The target was a dienelactone hydrolase from Agromyces. The site was a stretch of its surface that combined nonpolar helix faces with loops and scattered charged side chains.

Target sequence (possibly one domain of the protein): MNEILLFHHGQGLTDGVLAFAETLRSAGHLVHTPDYYDGKVFATLDEGVAYRDEIGIPELANRAVAAAQSLPTDLVYAGFSLGTGPAQLLAQTRPGARGALLMSGCLPSAAFETPWPAGVQLAVHTTEHDPWVDLDMARGLVAEANGVLELYPGSAHLFADPTSVDHDAELAAGLEASVIAWLDVLARSRQAARA

Starting design, a 79-residue minibinder: SIEDMTIEELEELLEELKEDQRDLVRYIFDKYFNDDDDDDDDDDDDDDDRRARILQFFFVFIRFEDEMAVVRKLIRERQ

The predicted pose of the binder on its target:
């Protein structure tokens, strides 16, 4: 079992992000889904960006950091798109982080002011032509972390969220199967170390 | 008036956004890279305050990415 902190994308804590979290719970994991959009959900990215501008960057950052404050530090930090920033930051800076699951986004480790920490597992998932994702940066981060890069055909951005206009059922199923397998490996290695 | 822009104007906007993003990255990097021995070098802030400052940079960065993605889509649609 892993304990997971999952950050939603720029359209909010959609029913699709909640469904993804429930898939991981059904696989035996404890999943936290903080809502840093204050209950607001948007049908389009443009509407979500407008609301994010209304929140303001300092407040949004404070909300994302606050989501982890009451939780243990040895989590798997996960995120979709916008949510990959907080997930990557926390995985790189909280003591004993188990891993980072970065879906449809990542940045070089230097963007979060530390090299990738030893022992923190990394999985990155993106389509080959996602307009938001720089594949050279993704490959660089994965090489630094000795992690996993899963590439999917096409250019869909939020393909694993069933409520997104970019949803692709076949790609979503592939991502979910890969994530579950990766989490199972992490859970077994944690259990072996504690035994 | 982004809807009224020509493809050439959109490509110029995309390059301007890329330069603005690079300039922001350089500005923040210069702030952290210039580690002078003044009294602000002490890590007096708690870890969460530092994390929030780093996330503010990320959210500025991603805001440029969101805008560039829109411009890229408009260019593609008008070709």
């Amino acid at each position: 079992m892993n304990e997971i902190l999952l950050f939603h994308h720029g359209q909010g804590l959609t029913d699709g992000v909640l469904a993804f979290a429930e898939t991981l719970r059904s696989a035996g994991h404890l999943v936290h889904t903080p809502d840093y959009y204050d209950g607001k959900v948007f049908a389009t990215l443009d509407e979500g960006v407008a609301y994010r501008d209304e929140i303001g960057i300092p407040e949004l950052a404070n909300r994302a950091v606050a989501a982890a404050q009451s939780l243990p530090t040895d989590l798997v930090y996960a995120g979709f798109s916008l949510g990959t920033g907080p997930a990557q930051l926390l995985a790189q800076t909280r003591p004993g982080a188990r891993g980072a699951l970065l879906m449809s986004g990542c940045l070089p480790s230097a963007a979060f002011e530390t090299p990738w920490p030893a022992g923190v597992q990394l999985a990155v998932h993106t389509t080959e032509h996602d307009p938001w994702v720089d594949l050279d940066m993704a490959r660089g981060l994965v090489a630094e972390a000795n992690g996993v890069l899963e590439l999917y055909p096409g250019s869909a951005h939020l393909f694993a969220d069933p409520t997104s206009v970019d949803h692709d059922a076949e790609l979503a199923a592939g991502l979910e199967a890969s994530v579950i397998a990766w989490l199972d490996v992490l859970a077994r290695s944690r259990q072996a170390a504690r035994a | 008036s982004i809807e009224d822009m020509t493809i050439e104007e959109l490509e110029e906007l995309l390059e301007e956004l890329k330069e603005d993003q690079r300039d922001l990255v350089r500005y923040i990097f210069d702030k952290y890279f210039n580690d002078d021995d003044d009294d602000d070098d002490d890590d007096d802030d708690d870890d969460d305050d530092r994390r929030a400052r780093i996330l503010q940079f990320f959210f500025v960065f991603i805001r440029f990415e969101d805008e560039m993605a829109v411009v890229r889509k408009l260019i593609r649609e008008r070709q």

All structures and outcomes here were computed, and no affinity was measured.

In the starting model, the binder's second helix made most of the contacts. Its Ile54, Leu55, Phe58 and Phe59 covered a nonpolar patch that included the target's Ile57, Leu82, Leu89, Leu107 and Phe112. Target Arg52, Asp53, Glu113 and Trp132 offered polar contacts around it. Each step was compared with the current lead, initially the starting design.

## Step 1: Positions 32, 51 and 63

With Y32H, R51L and R63M, predicted affinity fell sharply. In the lead, all on the second helix except Tyr32, these residues had touched separate spots: Tyr32 lay against target Glu113, Arg51 hydrogen-bonded to target Thr93, and Arg63 formed a salt bridge with target Asp53. The variant could not be placed reliably. Losing the arginines' polar contacts may have mattered, but no single replacement could be blamed.

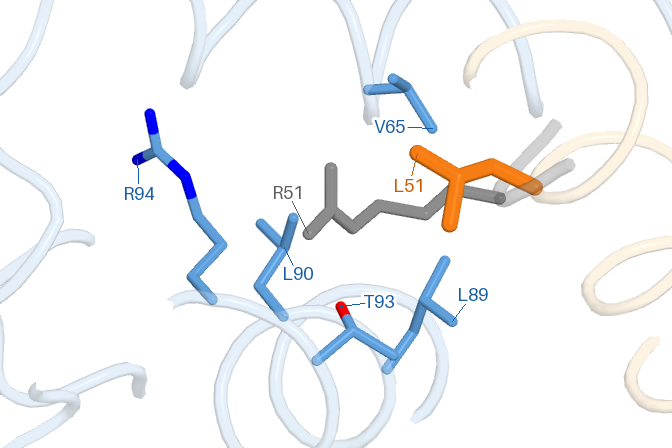
R51L near target Leu89, Thr93 and Arg94, with the old side chain gray, the new one orange and target residues blue. These views use one predicted model apiece and draw its polar contacts as dashes; the text follows the consensus of the predictions, so the two can differ.

## Step 2: Position 54

The replacement I54M weakened the modelled interaction. On the second helix, methionine touched the same target residues as isoleucine: Leu89, Phe112 and Glu113. Its greater flexibility may have been a cost, but the contacts did not explain the decline.

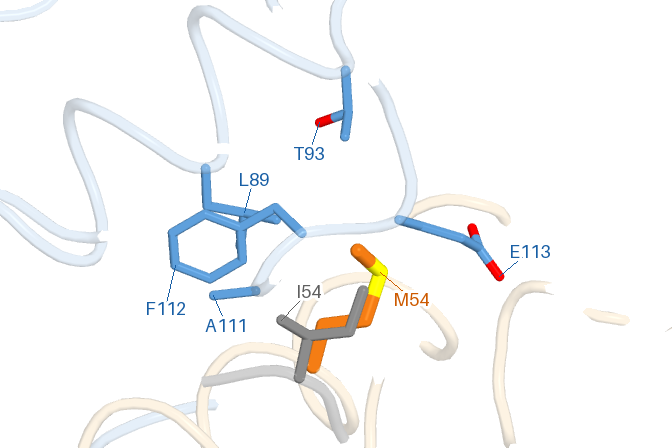
I54M beside target Leu89, Phe112 and Glu113.

## Step 3: Position 51

R51W raised predicted affinity. The binder's arginine had touched target Leu89 and Thr93 while sitting close to the like charge of target Arg94. The pose shifted, and tryptophan lay against target Val65 and Leu89 and hydrogen-bonded to Asn62. Its broad, uncharged ring probably suited this nonpolar surface while removing the repulsion.

On the binder's first helix, Val25, Ile28 and Phe33 also gained contacts with target Pro108, Ala110 and Glu113, respectively. This variant became the current lead.

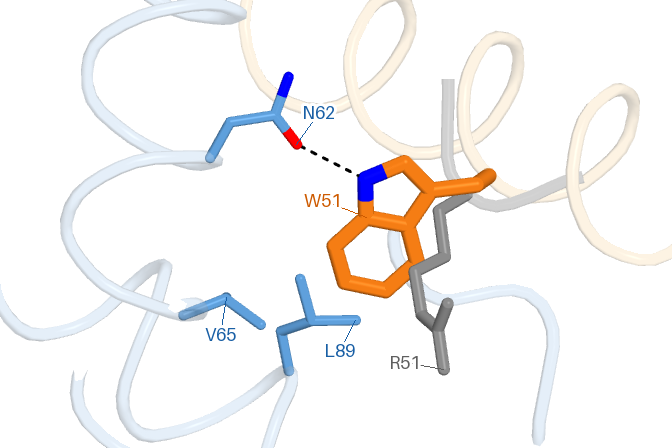
R51W with target Asn62, Val65 and Leu89, the old binder laid onto the new pose.

## Step 4: Position 66

Predicted affinity was much lower with D66S. Asp66, on the binder's second helix, had formed a salt bridge with target Arg52 and a hydrogen bond to Trp132. Serine is shorter and uncharged, and the variant had no dependable pose. This particular lead seemed to rely on the aspartate's polar contacts.

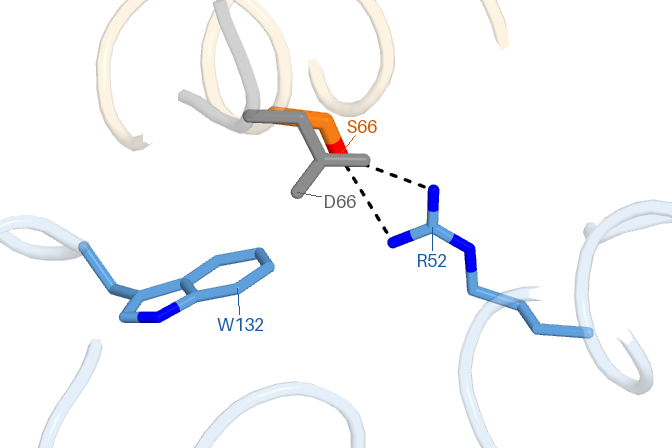
D66S near target Arg52 and Trp132.

## Step 5: Positions 54, 68 and 72

The predicted effect of I54R, M68D and R72F was strongly negative. Binder Ile54 had rested against target Phe112 and Glu113, while Met68 only grazed target Pro131. Binder Arg72 had hydrogen-bonded to the Pro131 backbone and paired with target Asp134, neither of which a phenylalanine side chain can do. That loss, or the new charge at 54, might have contributed, but the variant's placement was too uncertain to tell.

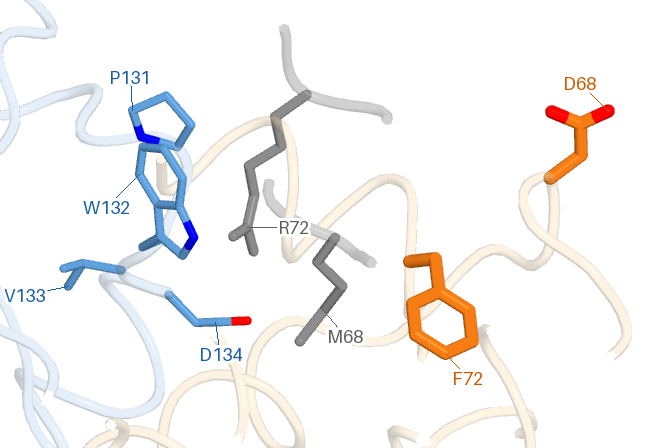
R72F and M68D near target Pro131, Trp132 and Asp134, the variant laid onto the earlier design's pose.

## Step 6: Positions 25, 65 and 69

Together, V25W, E65D and A69G lowered predicted affinity. Binder Trp25 kept valine's contact with target Pro108 and added Ala110, while Asp65 remained as marginal as the glutamate before it. Binder Ala69 had sat against target Pro131 and Trp132, which glycine only brushed. Glycine lacks alanine's methyl group and tends to loosen helices, a possible reason why the binder's nearby Arg72 lost its salt bridge with target Asp134.

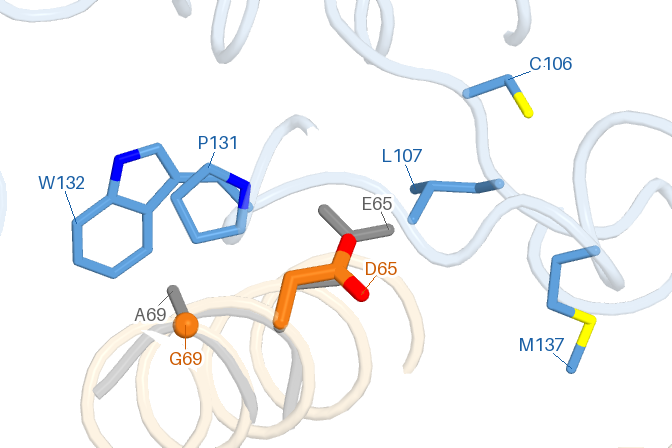
E65D and A69G beside target Cys106, Leu107, Pro131 and Trp132.

## Step 7: Positions 53, 65 and 73

R53K, E65D and K73R made the modelled interaction far weaker. All three lay on the second helix and preserved charge. However, Lys53 lost the arginine's salt bridge with target Glu113, and Arg73 only skimmed target Pro131 and Trp132, where lysine had nestled. Asp65 again made little contact. Side-chain length and shape apparently mattered as well as charge.

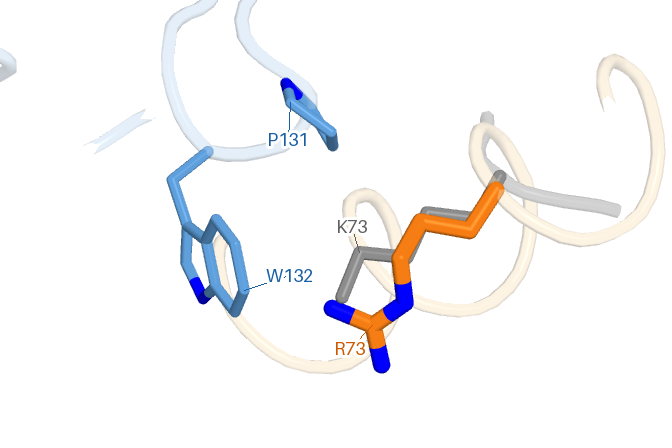
K73R beside target Pro131 and Trp132.

## Step 8: Position 76

R76V left predicted affinity about the same. Near the end of the binder's second helix, arginine had touched target His129, whereas valine found no lasting partner. That peripheral contact seemed to contribute little, and the lead was kept.

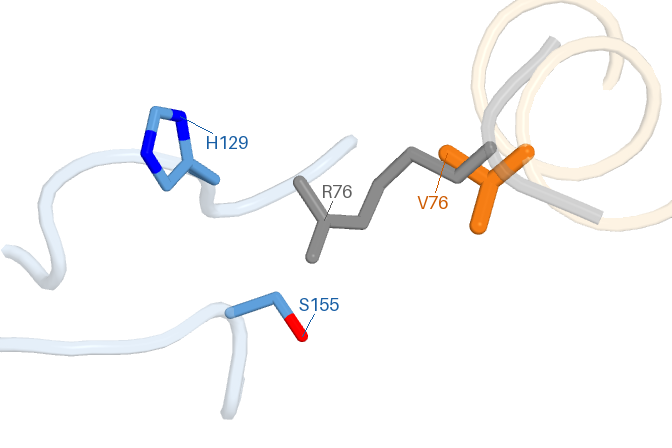
R76V near target His129 and Ser155.

## Step 9: Positions 32, 62 and 65

With Y32A, I62H and E65K, the predicted effect was roughly neutral. Binder Ala32 still touched target Glu113, and His62 added target Leu82 and Leu107 to isoleucine's contact with Ile57. Binder Lys65, replacing a loosely engaged glutamate, hydrogen-bonded to the backbone of target Cys106 and Trp132. Losses elsewhere, including the salt bridge from binder Arg72 to target Asp134, may have offset these gains. The lead stayed unchanged.

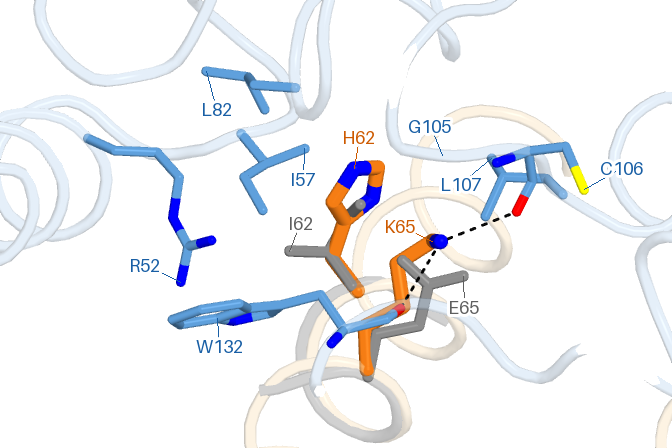
E65K and I62H among target Ile57, Leu82, Cys106, Leu107 and Trp132.

## Step 10: Positions 57, 61 and 62

The combination F57K, F61M and I62Q was expected to hurt. On the second helix, Lys57 turned phenylalanine's contact with target Glu113 into a salt bridge, and Gln62 touched target Leu82 instead of Ile57. Binder Phe61 had covered target Leu107, Pro108 and Ala111, but methionine made no stable contact. Several first-helix contacts also disappeared. The lost nonpolar packing plausibly outweighed the new charge pair.

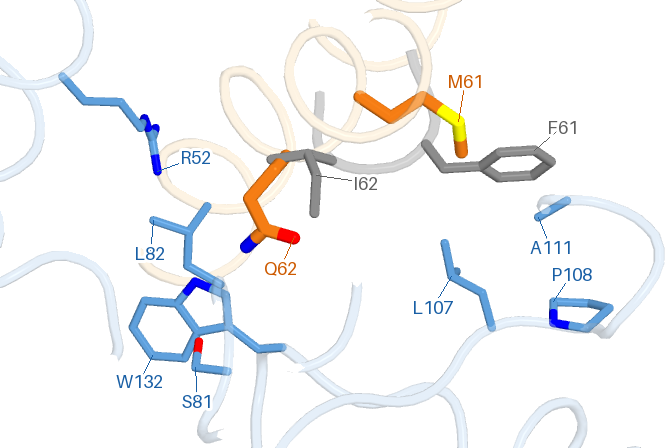
F61M and I62Q near target Leu82, Leu107, Pro108 and Ala111.

## Step 11: Positions 21, 33 and 58

Predicted affinity rose with Q21E, F33I and F58Y. On the first helix, Gln21 had lacked a steady partner, and Glu21 sat near the like charge of target Asp134. Binder Ile33 kept phenylalanine's contacts with target Glu113, Thr114 and Pro115 but lost Ala110. On the second helix, Tyr58 held the same aromatic seat among target Ile57, Ala61, Gly85, Leu107 and Phe112, though it lost Pro86.

These contacts offered no obvious reason for the gain. The first helix may have settled more closely, since its Val25 and Phe29 now reached target Ala110. All three replacements were carried into the new lead, their separate effects unknown.

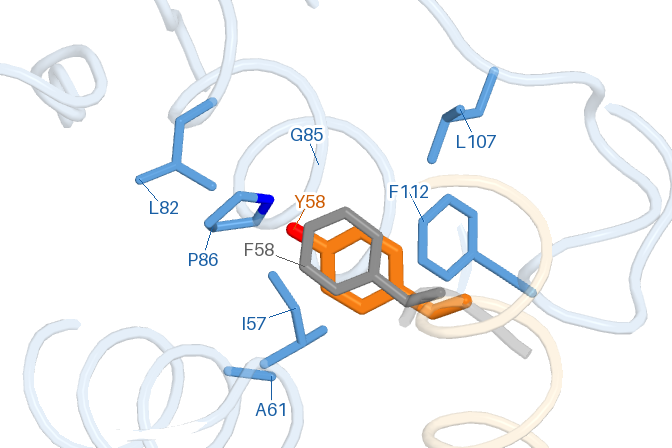
F58Y among target Ile57, Ala61, Gly85, Leu107 and Phe112.

## Step 12: Positions 65, 66 and 73

E65Q, D66S and K73I produced little change in predicted affinity, and none was kept. The binder's contact at 65 moved from target Leu107 to Trp132, while Ile73 kept target Pro131 but lost Trp132. Binder Ser66 traded the salt bridge with target Arg52 for a hydrogen bond.

The replacement that had been so costly in step 4 was therefore tolerated here. This lead's Asp66 already lacked the hydrogen bond to target Trp132, so perhaps there was less to lose, or the accompanying replacements compensated.

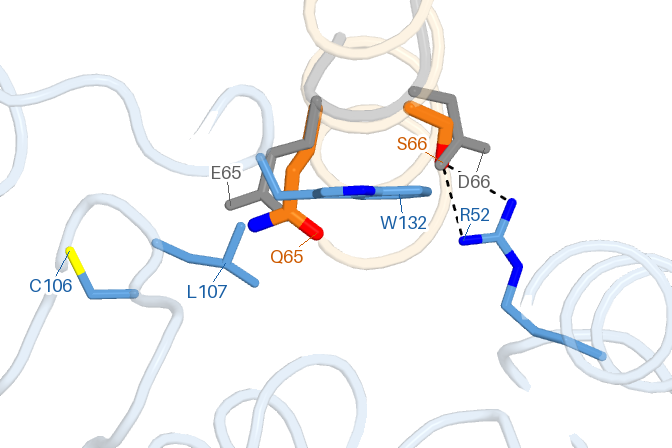
E65Q and D66S near target Arg52, Leu107 and Trp132.

## Step 13: Position 59

The modelled interaction was about as strong with F59Q as without it. On the binder's second helix, glutamine touched target Ile57 just as phenylalanine had, suggesting that this contact did not need an aromatic ring. The lead retained Phe59.

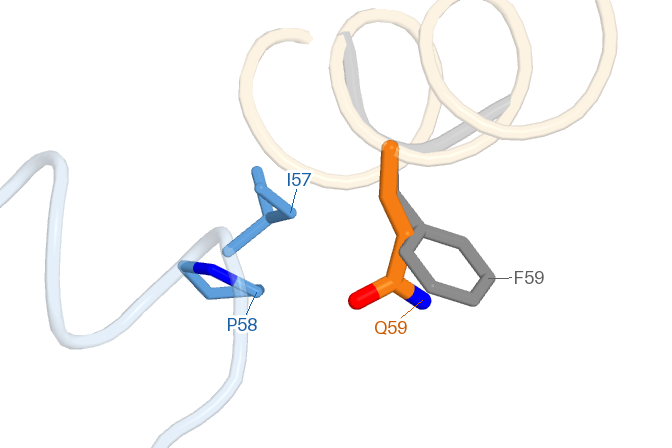
F59Q beside target Ile57 and Pro58.

## Step 14: Positions 25, 59 and 65

Predicted affinity held roughly steady with V25A, F59Q and E65Q. The smaller Ala25 of the binder kept target Pro108 but lost Ala110, and Gln59 touched target Pro58 as well as Ile57. Binder Gln65 exchanged contact with target Leu107 for a hydrogen bond to the Cys106 backbone. These small trades appeared to balance, and the lead remained in place.

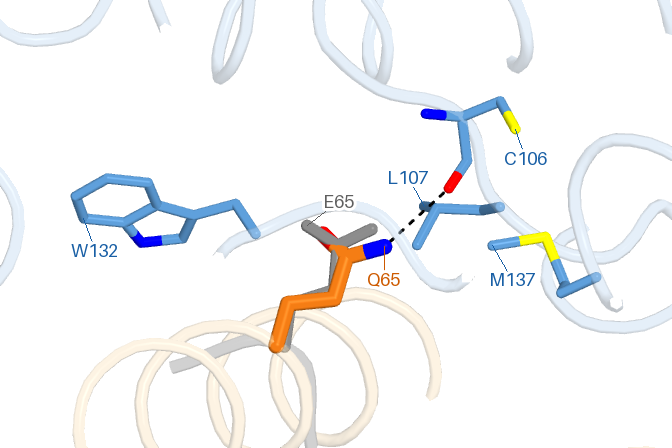
E65Q near target Cys106, Leu107 and Trp132.

## Step 15: Positions 18, 62 and 73

K18A, I62V and K73Y brought a large fall in predicted affinity. Binder Lys18 had only grazed target Asp134 and Asp136, Ile62 had touched target Ile57, and Lys73 had lain against target Pro131 and Trp132. Valine may have been too short or tyrosine too bulky, but without a trustworthy pose the cause stayed unresolved.

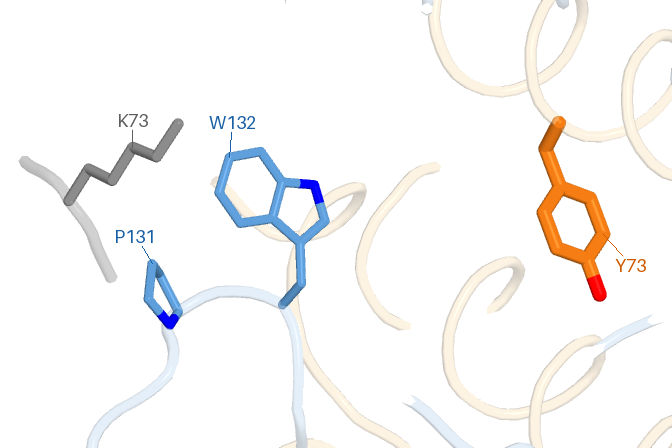
K73Y near target Pro131 and Trp132, the variant laid onto the earlier design's pose.

## The final design

The lead from step 11 was the best overall, carrying Q21E, F33I, R51W and F58Y. Its predicted affinity was much higher than that of the starting design, and its interface was modelled with confidence.

Final sequence: SIEDMTIEELEELLEELKEDERDLVRYIFDKYINDDDDDDDDDDDDDDDRWARILQFYFVFIRFEDEMAVVRKLIRERQ

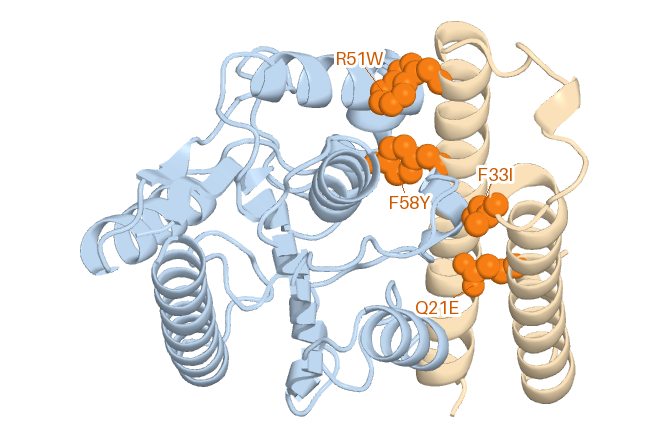
The final complex, with the target pale blue, the binder pale orange and side chains that differ from the start as orange spheres.

## What the predictions favored

The clearest preference was for tryptophan over arginine at binder position 51, against target Val65 and Leu89. Isoleucine was favored over methionine at 54, beside target Phe112. Aromatic residues at binder positions 58 and 61 covered the central nonpolar patch and target Pro108, while nonpolar first-helix residues lined target Ala110 to Pro115.

Around this core, the best model paired binder Arg53 with target Glu113, Asp66 with target Arg52, and Arg72 with target Asp134. Binder Ala69 and Lys73 fitted against target Pro131 and Trp132. Apart from position 66, where the need for charge depended on context, these residues were changed only in combinations, so their individual importance remained uncertain.

Binder positions 59 and 76 tolerated replacement. The predictions argued against giving up nonpolar packing for an extra charge pair, placing glycine against the target's Pro131 loop, or assuming that side chains of the same charge were interchangeable.